Shaping a minibinder to a thioesterase surface

The target is a thioesterase, or one domain of it, from Hyphomicrobiales. The binding site is a stretch of β-sheet and an adjoining loop, where nonpolar side chains lie among charged ones. The binder is a helical protein of 85 residues. No design here has been made or assayed, and all structures and binding effects are computed predictions.

Target sequence: MMDQPVAHDDARLVGQGWSRIRPSRFTTLIGPIWTITVNGRQRYAFIVEDKHDNTTDRAHGGMIMAFCDEALGLHAHGLKPADRLFTVGFECQFVNGAKMGDLVEIEPEIVNGGRSLVFMRGTCKAGERVIATCSGIWKRAGAARGDRTAQDGNGG

Starting binder: SAEGLTEEEKEAIVAELIEIIKNALKAGITIEGMRRAFIMVLLKEYDPELKMRALIKGYEESKDNPELQAYFKSLKEVLTKILAE

Residues numbered 88 and above belong to the target, and lower numbers to the binder. At the start, Ile20, Asn23, Ala24 and Ala27 of the binder's first helix gather around target Phe119, as does Ile29 in the following loop. The second helix rests Val41 and Leu42 on target Leu117 and pairs Glu45 with target Lys139. Each step modifies the current lead, initially this design, and is compared with it.

Step 1 makes the replacements Asn23→Lys, Ala24→Arg and Leu42→Met. The variant is expected to be a much weaker binder and is set aside. Asn23 and Ala24 both touch Phe119, and Asn23 hydrogen-bonds to the backbone of Asn112. Long, charged side chains may fit poorly here, though no reliable bound arrangement emerges to show it.

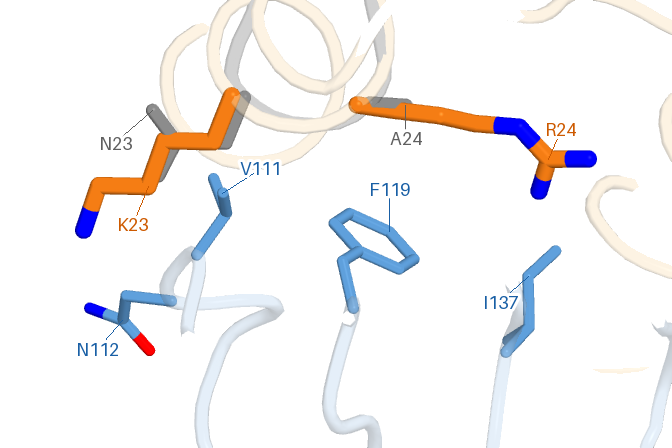
Asn23→Lys and Ala24→Arg overlaid near Val111, Asn112 and Phe119, with old side chains gray, new ones orange and target residues blue. Throughout, dashed lines are the polar contacts of just the one model drawn; the text counts only contacts that most of the models share.

Step 2 combines Gly28→Phe, Val41→Ala and Glu45→Asp. The predicted effect is strongly negative, and the model cannot place the binder reliably. Shortening Val41 could lose its packing on Leu117 and Lys139, while aspartate may not reach glutamate's partners, Ser116 and Lys139. Phenylalanine also adds bulk where the Gly28 backbone bonds to Ser135.

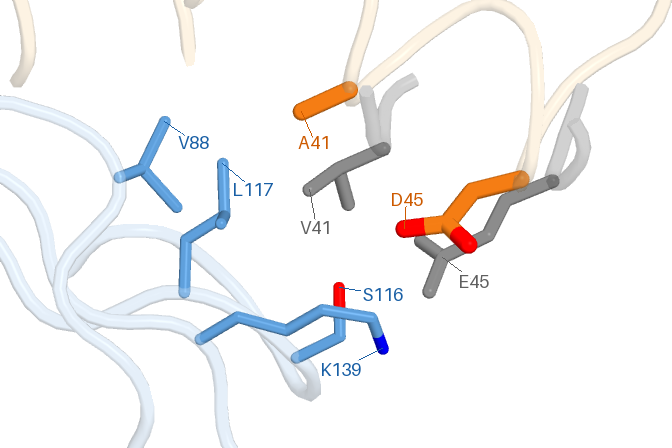
Glu45→Asp and Val41→Ala overlaid near Ser116, Leu117 and Lys139.

Step 3 introduces Ala24→Val, Thr30→Trp, Val41→Leu and Glu45→Gln. A much weaker binder is expected, with no settled position on the target. Tryptophan removes the hydroxyl that Thr30 offers Glu91, and neutral glutamine cannot form a salt bridge with Lys139. The other replacements enlarge side chains that already touch the target.

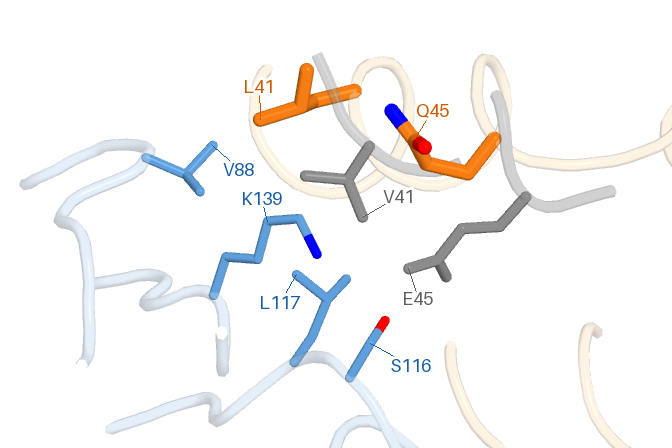
Glu45→Gln and Val41→Leu overlaid near Val88, Leu117 and Lys139.

Step 4 tries Asn23→Gln, Gly33→Arg and Leu42→Val. The predicted effect is sharply negative, and the binding geometry is unresolved. Glutamine keeps the amide but lengthens its stalk, perhaps overshooting Asn112. Arginine may crowd the spot where Gly33 grazes Glu91 and Ile137, and valine has less reach toward Leu117.

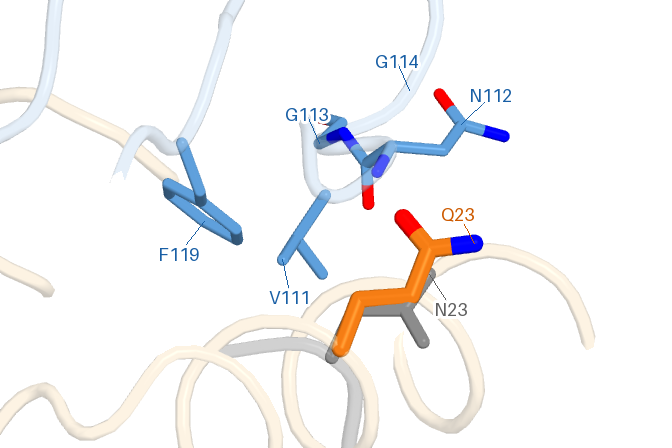
Asn23→Gln overlaid near Val111, Asn112 and Phe119.

Step 5 brings together Glu16→Ile, Lys26→Leu, Leu42→Ile and Glu45→Ala. This variant is expected to bind far more weakly and cannot be docked convincingly. It gives up the acidic partners of both Arg115 and Lys139, a plausible cost. The starting design remains the current lead.

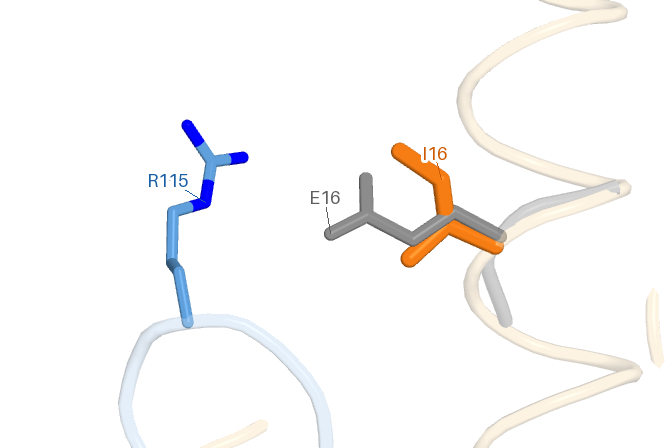
Glu16→Ile overlaid near Arg115.

Step 6 makes Asn23→Ala, Ile31→Ser, Met34→Leu and Phe38→Leu. The result is expected to be a stronger binder and becomes the current lead. The binder shifts on the sheet, and three positions that had no lasting contact now engage it: Ser31 hydrogen-bonds to Glu91, Leu34 lies against Gly89 and Glu91, and Leu38 meets Phe119. Val41 also reaches Val88.

Meanwhile, Ala23 keeps only the Phe119 contact, Thr30 leaves Glu91, and Ile20 leaves Gly114. The new packing appears to outweigh these losses, although no single replacement can be credited.

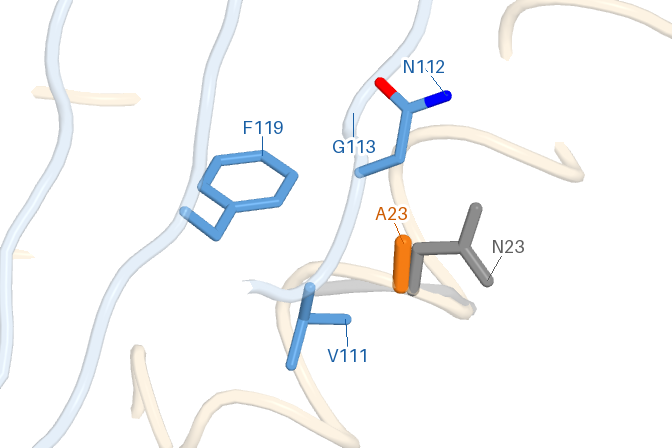
Asn23→Ala near Val111, Asn112 and Phe119, with the old binder laid onto the new pose.

Step 7 applies Ala27→Gly, Arg35→Ile and Met52→Leu. The predicted effect is strongly positive, and all three are carried forward. Ala27 had pressed against Val111 and Phe119, whereas glycine only brushes them, along with Met120 and Arg121. Leu34 gains a contact with Ser135, so losing the methyl group may let the binder settle more snugly. Positions 35 and 52 make no persistent target contact before or after, but could contribute through the binder's fold.

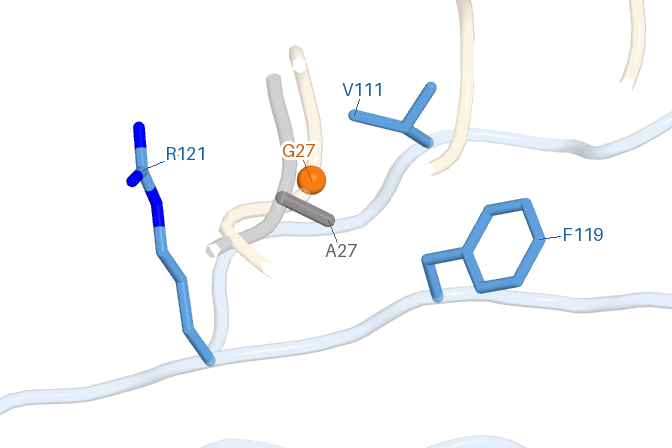
Ala27→Gly beside Val111, Phe119 and Arg121.

Step 8 tries Glu16→Trp, Ala24→Pro and Leu38→Ile. A far weaker binder is expected, and no dependable complex is found. Glu16 no longer holds the target in the current lead, but Ala24 and Leu38 both touch Phe119. Proline may distort the first helix, and isoleucine branches closer to the backbone than leucine does.

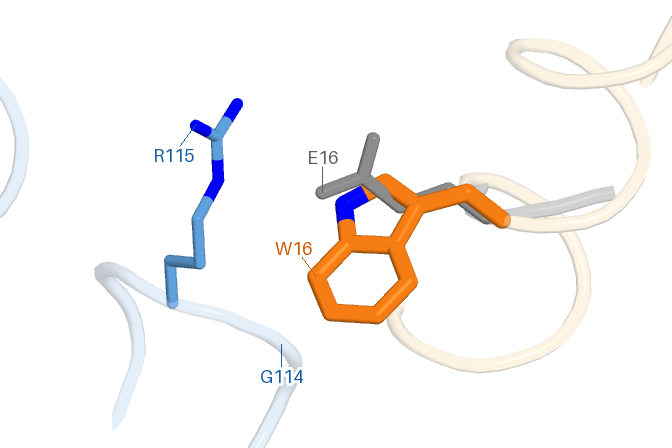
Glu16→Trp overlaid near Gly114 and Arg115.

Step 9 combines Gly27→Ala, Ile35→Lys, Met40→Lys and Lys44→Glu. The predicted effect is negative, so the current lead stays. Ala27 again packs against Val111 and Phe119, and its backbone bonds to Ser135. Glu44 adds a salt bridge to Lys139, while positions 35 and 40 remain out of contact. However, Ile20 loses Gly113 and Leu34 loses Ser135, suggesting that local gains come at the expense of the wider fit.

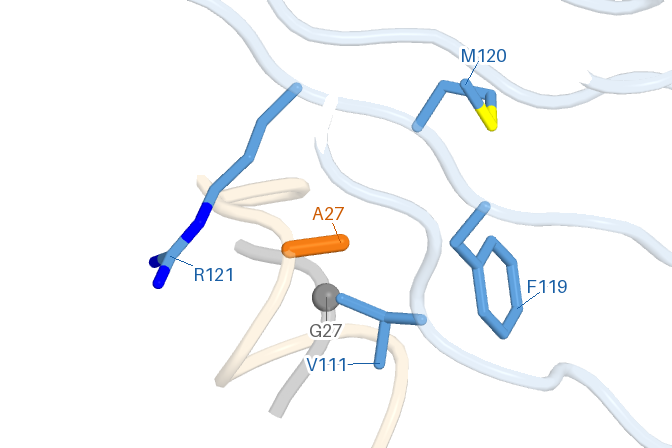
Gly27→Ala beside Val111, Phe119 and Arg121.

Step 10 introduces Ile20→His, Ala23→Phe and Leu34→Val. The variant is expected to bind much more weakly, and its placement is uncertain. Histidine brings polarity to Ile20's contact with Gly113 and Phe119, and phenylalanine may overfill Ala23's space. Valine may be too short to span Gly89, Glu91 and Ser135 as Leu34 does.

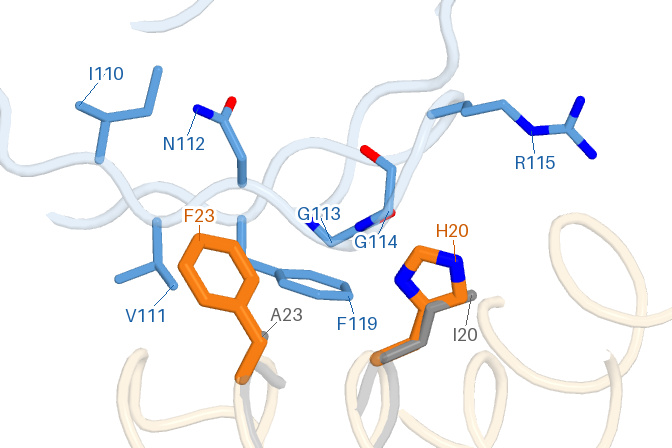
Ala23→Phe and Ile20→His overlaid near Asn112, Gly113 and Phe119.

Step 11 makes Ile20→Phe, Lys26→Leu and Glu45→Ile. The predicted effect is heavily negative, with no trustworthy docking. Isoleucine forfeits the salt bridge to Lys139, a ring may not fit where Ile20 lies, and Lys26's packing on Val111 may change. Nonpolar side chains alone do not ensure a good fit.

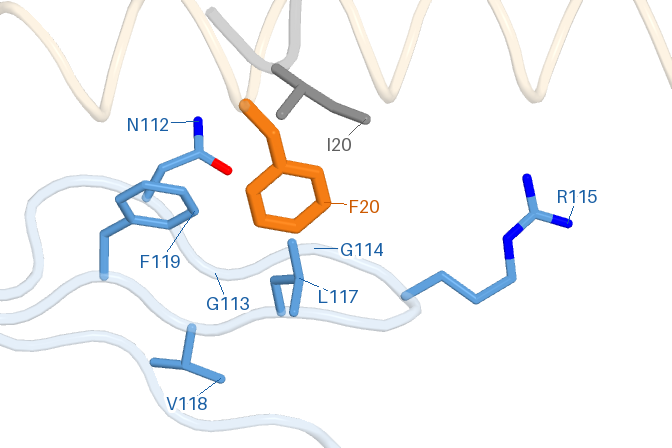
Ile20→Phe near Gly113, Leu117 and Phe119.

Step 12 tries Glu16→Gln, Ala24→Leu and Leu42→Met. A much weaker binder is expected, again without a clear bound position. Glu16 is free of the target and Leu42 only grazes Leu117, so suspicion falls on enlarging Ala24 against Phe119. That reading fits the earlier variants with arginine, valine or proline there.

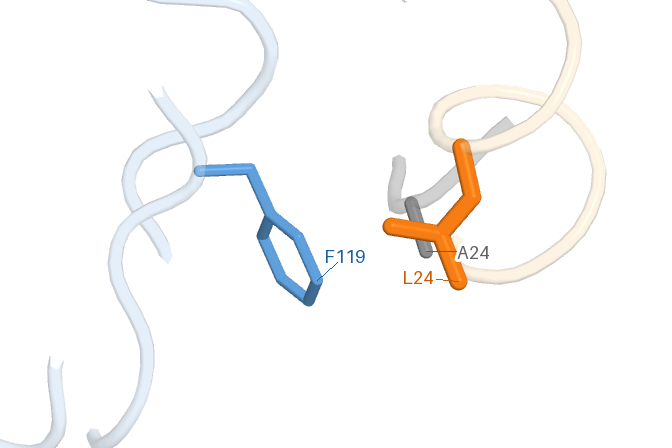
Ala24→Leu beside Phe119.

Step 13 applies Gly28→His, Ile29→Glu and Ala37→Gly. The predicted effect is strongly negative, leaving the complex undefined. Ile29 covers Phe119, Gly136 and Ile137, a nonpolar patch where burying a carboxylate should be costly. Histidine may crowd Arg121 and Ser135, and glycine could loosen the second helix near Val88.

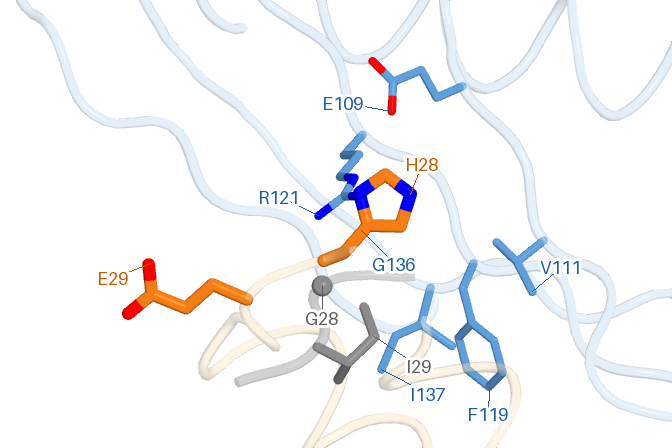
Ile29→Glu and Gly28→His overlaid near Phe119, Arg121 and Ile137.

Step 14 places valine at three positions: Ile29→Val, Ser31→Val and Leu34→Val. This design is expected to be a far weaker binder and finds no consistent placement. Ser31's hydroxyl is no longer available to Glu91, and the shorter side chains at 29 and 34 probably cover less of the sheet.

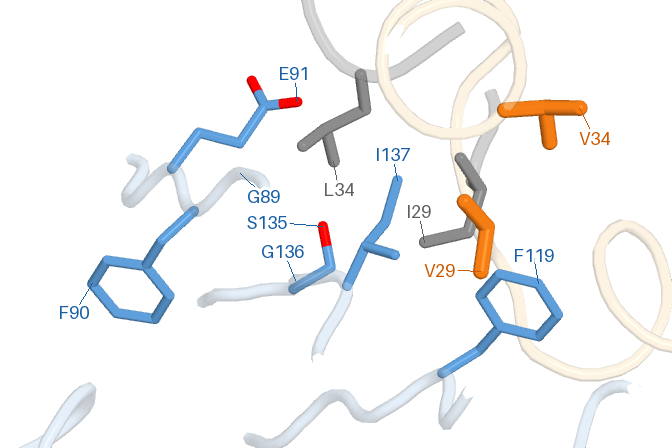
Leu34→Val and Ile29→Val overlaid near Gly89, Glu91, Phe119 and Ile137.

Step 15 combines Ala23→Asn, Gly27→Ala, Ile39→Gln and Met40→Val. The predicted effect is markedly negative. Asn23 touches Asn112 in place of Phe119, Ala27 makes the same contacts as in step 9, and positions 39 and 40 do not engage the target. Once more Ile20 loses Gly113 and Leu34 loses Ser135. Gly27→Ala is the only replacement the two steps share, strengthening the inference that its methyl group disturbs the fit.

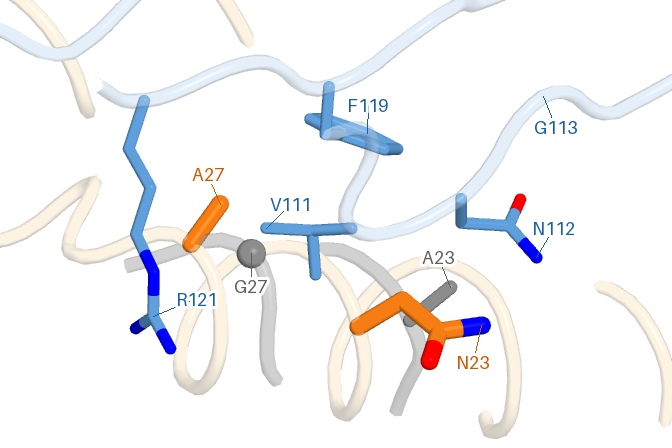
Gly27→Ala and Ala23→Asn near Val111, Asn112 and Phe119.

Step 16 introduces Ala23→Gln, Ser31→Glu, Ala37→Gly and Glu45→Arg. Much weaker binding is expected, and no credible complex results. Two favorable polar pairs would become like-charged ones, with Glu31 facing Glu91 and Arg45 facing Lys139. Glutamine also adds bulk beside Phe119.

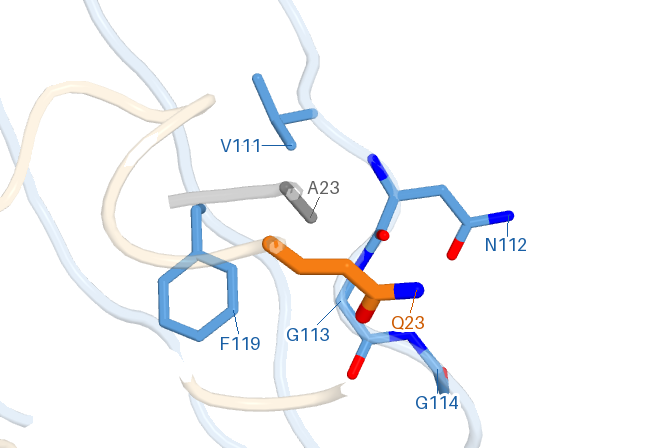
Ala23→Gln near Val111, Asn112 and Phe119.

Step 17 makes Lys51→Ile, Lys63→Ser and Glu77→Lys. The predicted effect is positive, and this variant becomes the current lead. The positions lie in the third helix, a loop and the fourth helix, and none holds the target before or after. The contacts do not explain the gain.

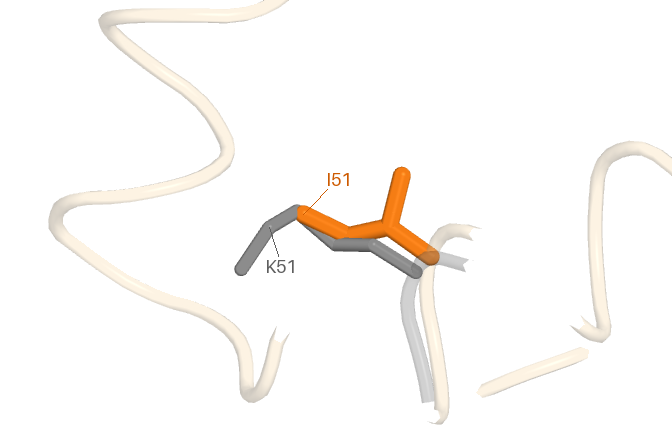
Lys51→Ile, with no target residue close enough to be drawn.

Step 18 tries Lys26→Asp, Leu34→Phe and Leu38→Tyr. The variant is expected to be a much weaker binder, with no reliable docking. Aromatic rings may be too large for Leu34's seat, which now includes Gly136, and for Leu38's place against Phe119. Aspartate lacks the long hydrocarbon stem that Lys26 can lay on Val111.

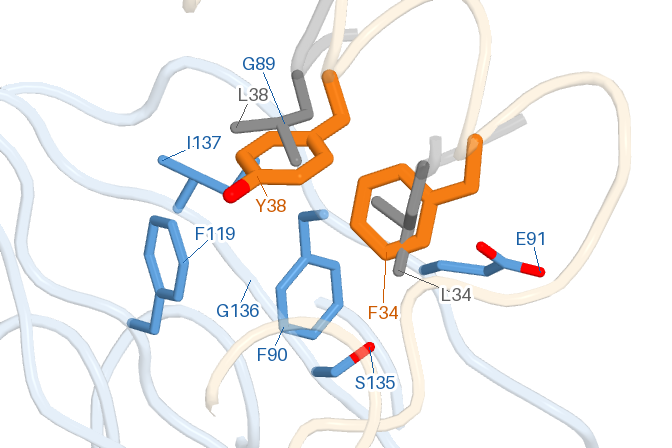
Leu34→Phe and Leu38→Tyr near Gly89, Glu91 and Phe119.

The best design is therefore that of step 17, which carries the replacements of steps 6, 7 and 17. Its interface is modelled with confidence, and it is expected to be a much stronger binder than the starting design.

Final binder: SAEGLTEEEKEAIVAELIEIIKAALKGGITSEGLIRALIMVLLKEYDPELILRALIKGYEESSDNPELQAYFKSLKKVLTKILAE

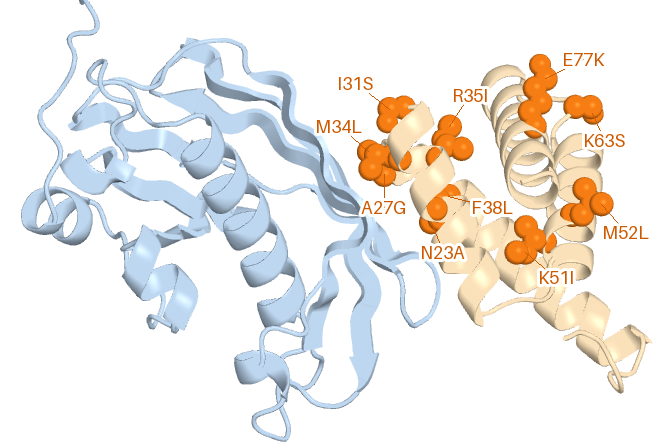
The final complex, with the target pale blue, the binder pale orange and side chains that differ from the start as orange spheres.

The predictions favor a close, largely aliphatic fit around target Phe119, supplied by small alanines at binder positions 23 and 24, Ile29 and Leu38, with glycine at 27 leaving room. Leu34 lies across target Gly89, Glu91, Ser135 and Gly136, where glycines leave the sheet exposed. Ile20 on Gly113, Lys26 on Val111, and Val41 on Val88 and Leu117 extend the packing. The polar positions favor a small hydrogen-bond donor at 31 for target Glu91 and glutamate at 45 for target Lys139.

The predictions discourage larger side chains at 23, 24, 27 and 28, aromatic rings at 20, aromatic or β-branched substitutes for the leucines at 34 and 38, a charge at 29, and loss of the polar partners at 31 and 45. Because every step changes several residues, these preferences are inferred from combinations and are not established for any one position.